Nanobody Variants Against a Bacterial Phospholipase C/D Domain

The target is a bacterial phospholipase C/D domain-containing protein. Its site combines helices and adjoining loops, with charged side chains set among aromatic and aliphatic ones.

Target sequence: MTMAGTMIHLVIAVRIAENIKKNGYKIRLADGSNIHFDKNMFIAGNICPDGIMERKNYERNMKLHTHFRDGIPDGDFGKNGTIKLFEKRMADFWREHCEDERVASGLYLGYITHMMTDKRFILYERPKYFQNISKIGLTERDRETFVYFNKDTDLVDFKLVKEMPELSEAEKILRETRDYYIKNMITKEELDKSRRWIIKYFFEEKHIEENSKFLDYNSILKFCGDTVNYILDRLKNESYLDA

Starting nanobody sequence: EVQLVESGGGVVQPGGSLRLSCAASGFTSGFYIMYWYRQAAGIERELIASIYFPGITSYVKSVKGRFTISRDNSENTMYLQMNSLRAEDTGLYYCAKLELPDVRLYSSFRHTKKYWGQGTLVTVSS

The two are predicted to dock like this:
Amino acid sequence: MTMAGTMIHLVIAVRIAENIKKNGYKIRLADGSNIHFDKNMFIAGNICPDGIMERKNYERNMKLHTHFRDGIPDGDFGKNGTIKLFEKRMADFWREHCEDERVASGLYLGYITHMMTDKRFILYERPKYFQNISKIGLTERDRETFVYFNKDTDLVDFKLVKEMPELSEAEKILRETRDYYIKNMITKEELDKSRRWIIKYFFEEKHIEENSKFLDYNSILKFCGDTVNYILDRLKNESYLDA
Amino acid sequence: EVQLVESGGGVVQPGGSLRLSCAASGFTSGFYIMYWYRQAAGIERELIASIYFPGITSYVKSVKGRFTISRDNSENTMYLQMNSLRAEDTGLYYCAKLELPDVRLYSSFRHTKKYWGQGTLVTVSS
Repeated sequence: MTMAGTMIHLVIAVRIAENIKKNGYKIRLADGSNIHFDKNMFIAGNICPDGIMERKNYERNMKLHTHFRDGIPDGDFGKNGTIKLFEKRMADFWREHCEDERVASGLYLGYITHMMTDKRFILYERPKYFQNISKIGLTERDRETFVYFNKDTDLVDFKLVKEMPELSEAEKILRETRDYYIKNMITKEELDKSRRWIIKYFFEEKHIEENSKFLDYNSILKFCGDTVNYILDRLKNESYLDA
Repeated sequence: EVQLVESGGGVVQPGGSLRLSCAASGFTSGFYIMYWYRQAAGIERELIASIYFPGITSYVKSVKGRFTISRDNSENTMYLQMNSLRAEDTGLYYCAKLELPDVRLYSSFRHTKKYWGQGTLVTVSS
């Protein structure tokens, strides 16, 4: 799957969370009530959807499910009403977890923020990647295309960790925020394993330093800024925040 | 069932060359990622080179331009050609392999298991 890397999600999430806190916004639940915004739970929510990869006998359709994309592979996203279906599933998820979010104080808002970031990445950055790699004759039919994507995604994430102060804050929050789950979708144990893996892989392990070739770092920096603004506007205008 | 066996280590003078091999057995055919690590005495094991696919490689700065990682899929063997060797290249060299069935299944090469060889010693001394 060709979606935004974990550190991209976290940069965006920290910036959104700081804006919400600075402006004193509250979470507006599906029943119209307002609750406190917990920044730590919001950041935790942003890494939850990929936590499904820790499931025993993990299969690709499980990740499609946690990303509201049952029956919608990456190449089909944006065609034949797939965006409308994705958006409906996200709205249904928000309604279904109203009481769960009341307790979790930002976890489910963080979950849907991850979905909004991935939507924008698939629509705006994924096409740029395929355009760039086509210059060396590779297409979506070639396995090498996805090897390069995964390599470049890691290289971008490693560079973000070195350059973005938001990720030092995210590391602290991930170490301190535990014991959460996505009811009926992803267990506490799966999310704990995923959280520990992210901490170890991105913040503790040493990695080879190299510039990405086809996923442009400066384009990703602009994408992060544009996506923060897009998501904040959506959260305010679509009644997720009492702004 | 899965084995990685390193060979080709030895004693060499500064400026010399050495070629390490890593023979992989017990793996099914398919996509996989392989690494070379090294460990100097009293120091944690460090990643120095990666091969993701023939022609897709990465190196740390200290070895880039001097070391070349390559793979022969028909023989299930990975190599590390080490040129212009320096005293600081002395250490125990390990190969490692990730068990990754499909790159389209996982993002950022997330994996469940890594396999290690036992190491081969390289000594660079005059």

All structures and binding outcomes here come from computational prediction rather than measurement. Residues are numbered sequentially along each chain, without an antibody numbering scheme. Every mutation is in the nanobody, and each variant is made from and compared with the incumbent, the best design so far.

Variant 1. Problem: What does Thr57 to His do in CDR2? Solution: The variant is predicted to bind more weakly. Thr57 makes a backbone hydrogen bond to target Lys151, whereas His57 only grazes target Lys213. Binder Ser58 also loses its bond to Lys151, suggesting that this stretch sits less well.

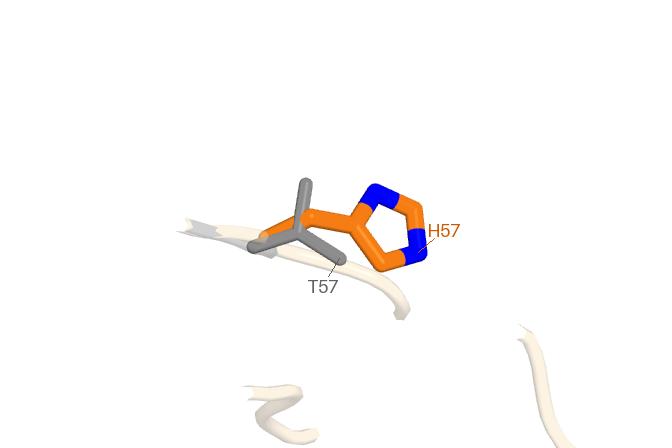
Thr57 to His, with the old side chain gray and the new one orange; target residues, blue in close-ups, are too distant to appear here. Dashes in these pictures mark polar contacts in a single prediction; the text follows the consensus of the predictions, so the two can differ.

Variant 2. Problem: How does Ser58 to Asp fare with Ser107 to Phe? Solution: Predicted binding is weaker. In CDR2, Asp58 trades hydrogen bonds to target Lys151 and Glu210 for a salt bridge to target Lys213. In CDR3, Phe107 gives up serine's bond to target Lys63 for glancing contacts. The nanobody shifts, and either mutation could be responsible.

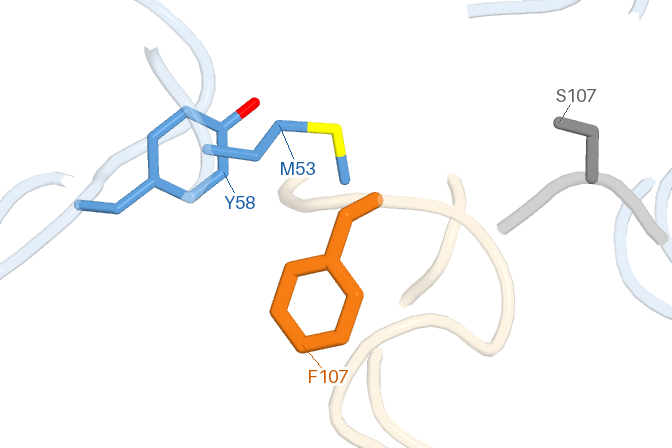
Ser107 to Phe beside target Met53 and Tyr58.

Variant 3. Problem: What follows from Phe53 to Pro with Ser58 to Gly, both in CDR2? Solution: Predicted binding hardly changes, so the incumbent stays. Pro53 replaces packing against target Glu144 with a backbone hydrogen bond to target Tyr148. Gly58 loses serine's hydrogen bonds, but new packing, including binder Pro54 against target Tyr148, may compensate.

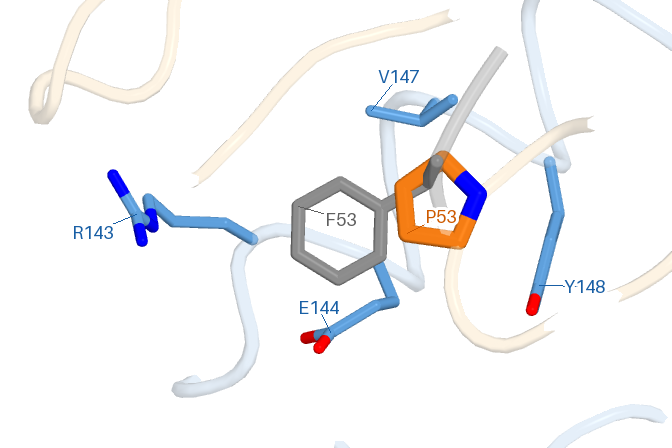
Phe53 to Pro among target Arg143, Glu144, Val147 and Tyr148.

Variant 4. Problem: What does Ser58 to Ala do alone? Solution: This variant is predicted to bind far more weakly. Alanine lacks the hydroxyl that bonds to target Lys151 and Glu210, and the nanobody can no longer be placed reliably. Those bonds probably matter, although the glycine variant shows that they are dispensable in at least one setting.

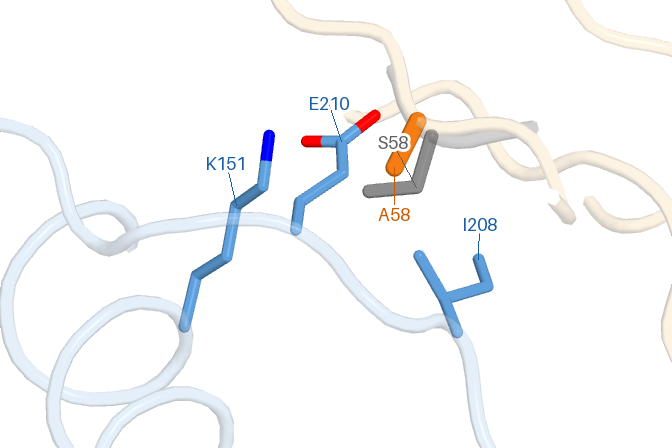
Ser58 to Ala with target Lys151, Ile208 and Glu210.

Variant 5. Problem: How does CDR3 respond to Arg104 to Asp with Phe109 to Arg? Solution: Binding is predicted to stay about the same, and neither mutation is kept. Arg109 exchanges packing on target Asn150 for a salt bridge to target Asp154 and contact with target Tyr201. Asp104 loses a backbone bond to target Met1 and packing on target Phe146, so gain and loss may cancel.

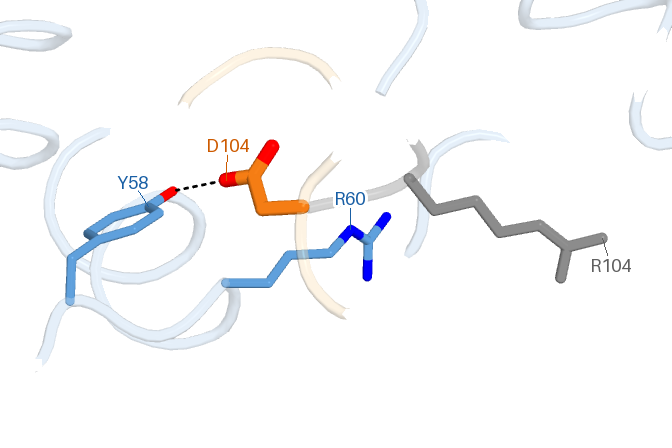
Arg104 to Asp near target Tyr58 and Arg60.

Variant 6. Problem: What about Ser58 to Met with Leu105 to Trp? Solution: The pair is predicted to bind more weakly. Met58 rests against target Lys151, Ile208 and Glu210 without serine's hydrogen bonds. In CDR3, Trp105 leaves target Glu59 and Arg60 for target Met1, Asp74 and Phe146. The new packing apparently fails to repay these losses.

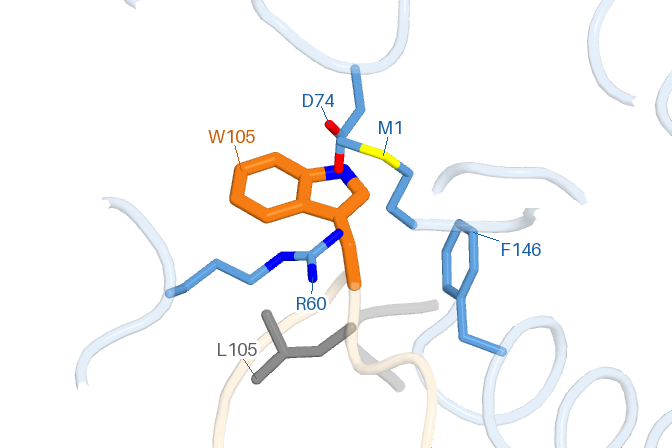
Leu105 to Trp with target Met1, Arg60, Asp74 and Phe146.

Variant 7. Problem: What happens when Ser58 to Ala accompanies Ser108 to Ala? Solution: Much weaker binding is predicted, with no dependable bound arrangement. Binder Ser108, in CDR3, only brushes target Asn150 and Asp154 in the incumbent. Since Ala58 alone has a similar effect, it probably suffices to explain this result.

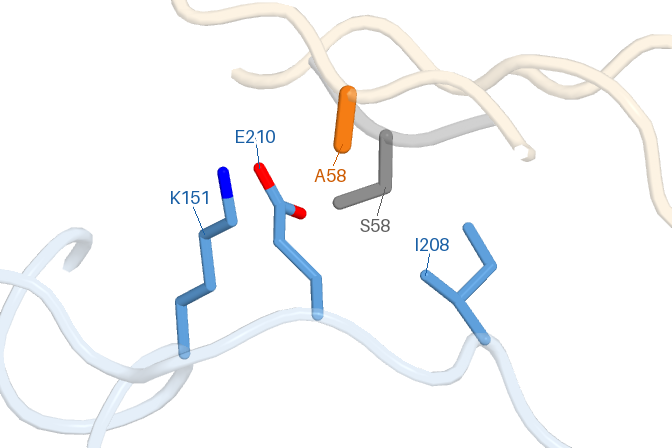
Ser58 to Ala beside target Lys151, Ile208 and Glu210.

Variant 8. Problem: How does Ser50 to Phe fare with Ser108 to Leu? Solution: The variant is predicted to bind more weakly. Where the serines make little contact, Phe50 in CDR2 meets target Ile208 and Leu108 meets target Tyr58. However, binder Ser58 loses its bond to target Lys151 and binder Phe53 leaves target Glu144, suggesting that the bulk disturbs existing contacts.

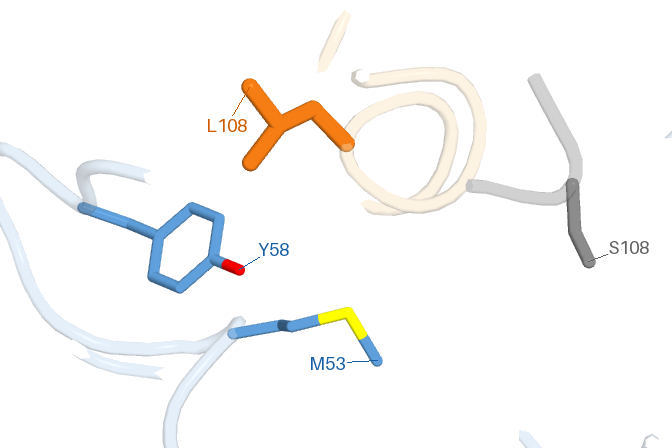
Ser108 to Leu near target Met53 and Tyr58.

Variant 9. Problem: What does His111 to Gln do in CDR3? Solution: The variant is predicted to bind more tightly and becomes the incumbent. His111 has no lasting target contact, whereas Gln111 hydrogen-bonds to the backbone of target Met53, Glu54 and Arg55. Its flexible amide can both donate and accept hydrogen bonds, which plausibly suits this exposed backbone.

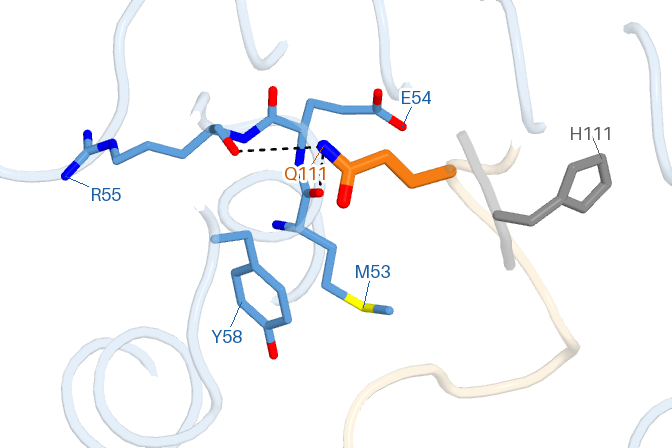
His111 to Gln with target Met53, Glu54, Arg55 and Tyr58.

Variant 10. Problem: What follows from Ile56 to Leu with Phe109 to Arg? Solution: Predicted binding tightens, and both mutations carry forward. In CDR2, Leu56 keeps contact with target Tyr148 while exchanging target Glu144 and Val147 for Lys151. Phe109 only skims target Asp154, but positively charged Arg109 forms a salt bridge with it and lies against target Trp197 and Tyr201. Neither mutation is tested alone, so the credit cannot be divided.

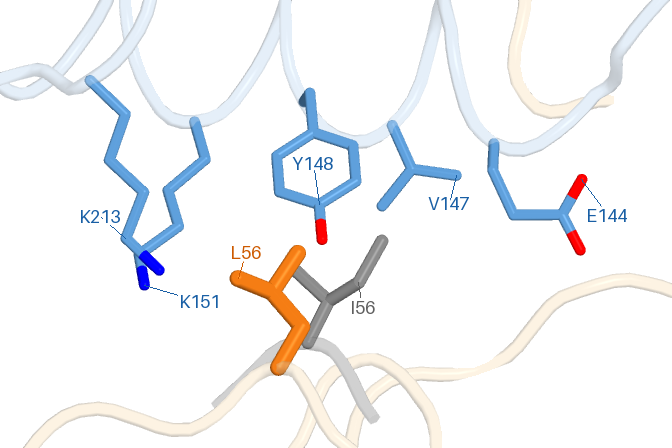
Ile56 to Leu among target Glu144, Val147, Tyr148 and Lys151.

Variant 11. Problem: What does Ser50 to Ile do? Solution: Weaker binding is predicted. Either side chain scarcely reaches target Ile208, so the local contacts explain little. The cost may be indirect, as binder Val60 loses its packing on Ile208 and binder Tyr106 its hydrogen bond to target Asp154.

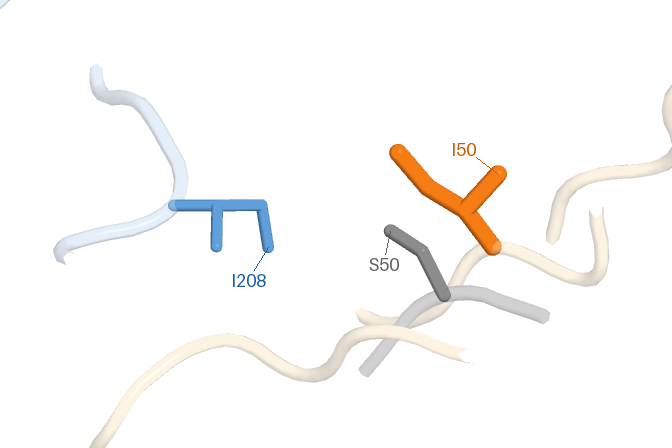
Ser50 to Ile beside target Ile208.

Variant 12. Problem: How does Phe31 to Tyr fare with Leu100 to Val? Solution: Predicted to bind more tightly, this variant becomes the incumbent. Either ring at CDR1 position 31 lies against target Val147, and neither residue at CDR3 position 100 holds a target contact, so direct contacts leave the gain unexplained. CDR3 may settle differently: binder Asp102 gains a salt bridge to target Arg60, and binder Leu105 now meets target Met53 and Tyr58.

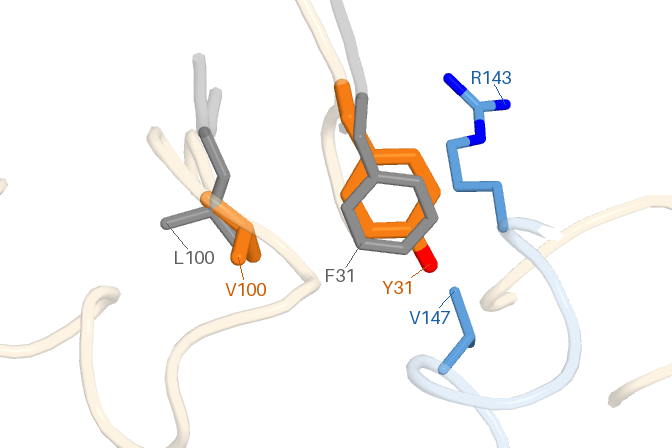
Phe31 to Tyr and Leu100 to Val, with target Arg143 and Val147.

Variant 13. Problem: What about Ser58 to Arg with Arg104 to Lys? Solution: Predicted binding is far weaker, and no reliable complex emerges. The incumbent's Ser58 bonds to target Lys151 and Glu210, and its Arg104 to the backbone of target Met1 and Glu140. A long cation beside Lys151 is a plausible cause, though Lys104 may contribute.

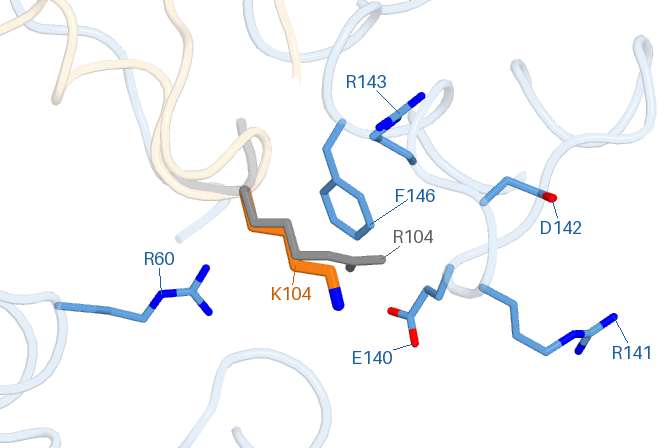
Arg104 to Lys near target Arg60, Glu140 and Phe146.

Variant 14. Problem: What happens when Phe53 to Leu accompanies Ser58 to Asp? Solution: The variant is predicted to bind much more weakly and sits differently on the target. Phe53's packing across target Glu144, Val147 and Tyr148 gives way to a backbone bond to Tyr148. Asp58 again pairs with target Lys213 and loses serine's bonds, perhaps because target Glu210 repels it.

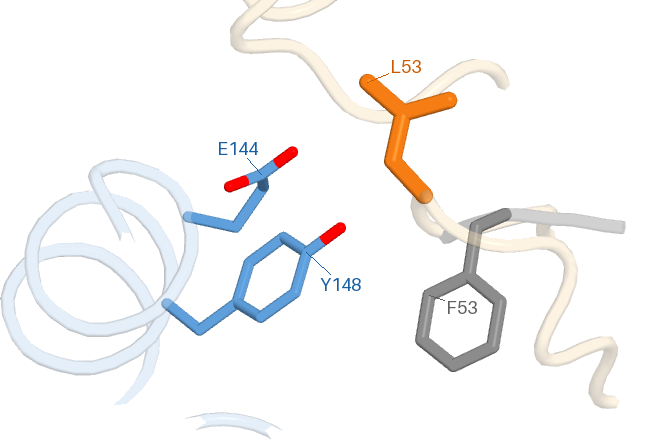
Phe53 to Leu beside target Glu144 and Tyr148.

Variant 15. Problem: What follows from Arg104 to Glu with Gln111 to Thr? Solution: Predicted binding is essentially unchanged, and the incumbent stays. Despite the reversed charge, Glu104 keeps the backbone bond to target Met1 and packing on target Phe146, and adds a salt bridge to target Arg60. This may offset the loss of Gln111's bond to target Met53, which Thr111 merely rests against.

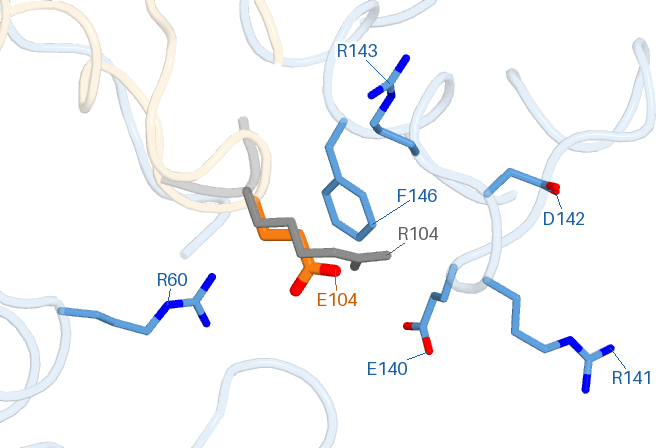
Arg104 to Glu near target Arg60, Glu140 and Phe146.

The best design is variant 12, which is predicted to bind far more tightly than the start. It carries Phe31 to Tyr, Ile56 to Leu, Leu100 to Val, Phe109 to Arg and His111 to Gln.

Final sequence: EVQLVESGGGVVQPGGSLRLSCAASGFTSGYYIMYWYRQAAGIERELIASIYFPGLTSYVKSVKGRFTISRDNSENTMYLQMNSLRAEDTGLYYCAKLEVPDVRLYSSRRQTKKYWGQGTLVTVSS

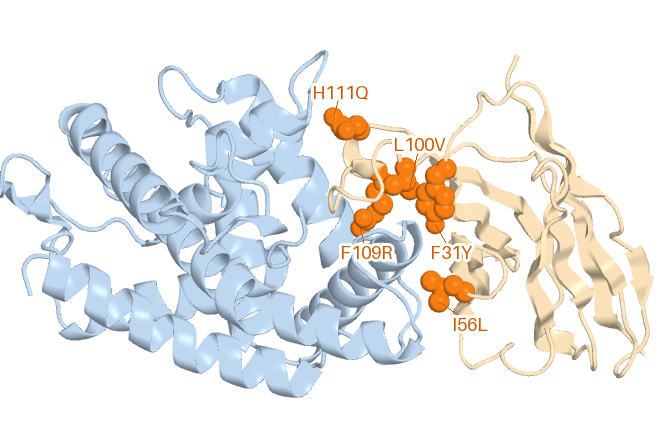
The final complex, with the target pale blue, the binder pale orange and side chains that differ from the start as orange spheres.

What does this target want from a binder? The predictions favor aromatic side chains at binder positions 31, 52 and 53 and an aliphatic one at 56, together covering the target helix from Glu144 to Lys151. At binder position 58 they favor serine, whose small hydroxyl links target Lys151 and Glu210.

In CDR3 they favor glutamine at 111 for the target backbone around Met53, with nonpolar packing from Val103 and Leu105 and a hydrogen-bonding ring at Tyr106. The favored design also matches charges: binder Asp102 with target Arg60, binder Arg109 with target Asp154, and binder Arg110 with target Glu54. Binder position 104 appears to tolerate either charge. The predictions argue against histidine at binder position 57, bulky hydrophobic residues at 50 and, above all, replacing Ser58, where only glycine paired with Pro53 holds level.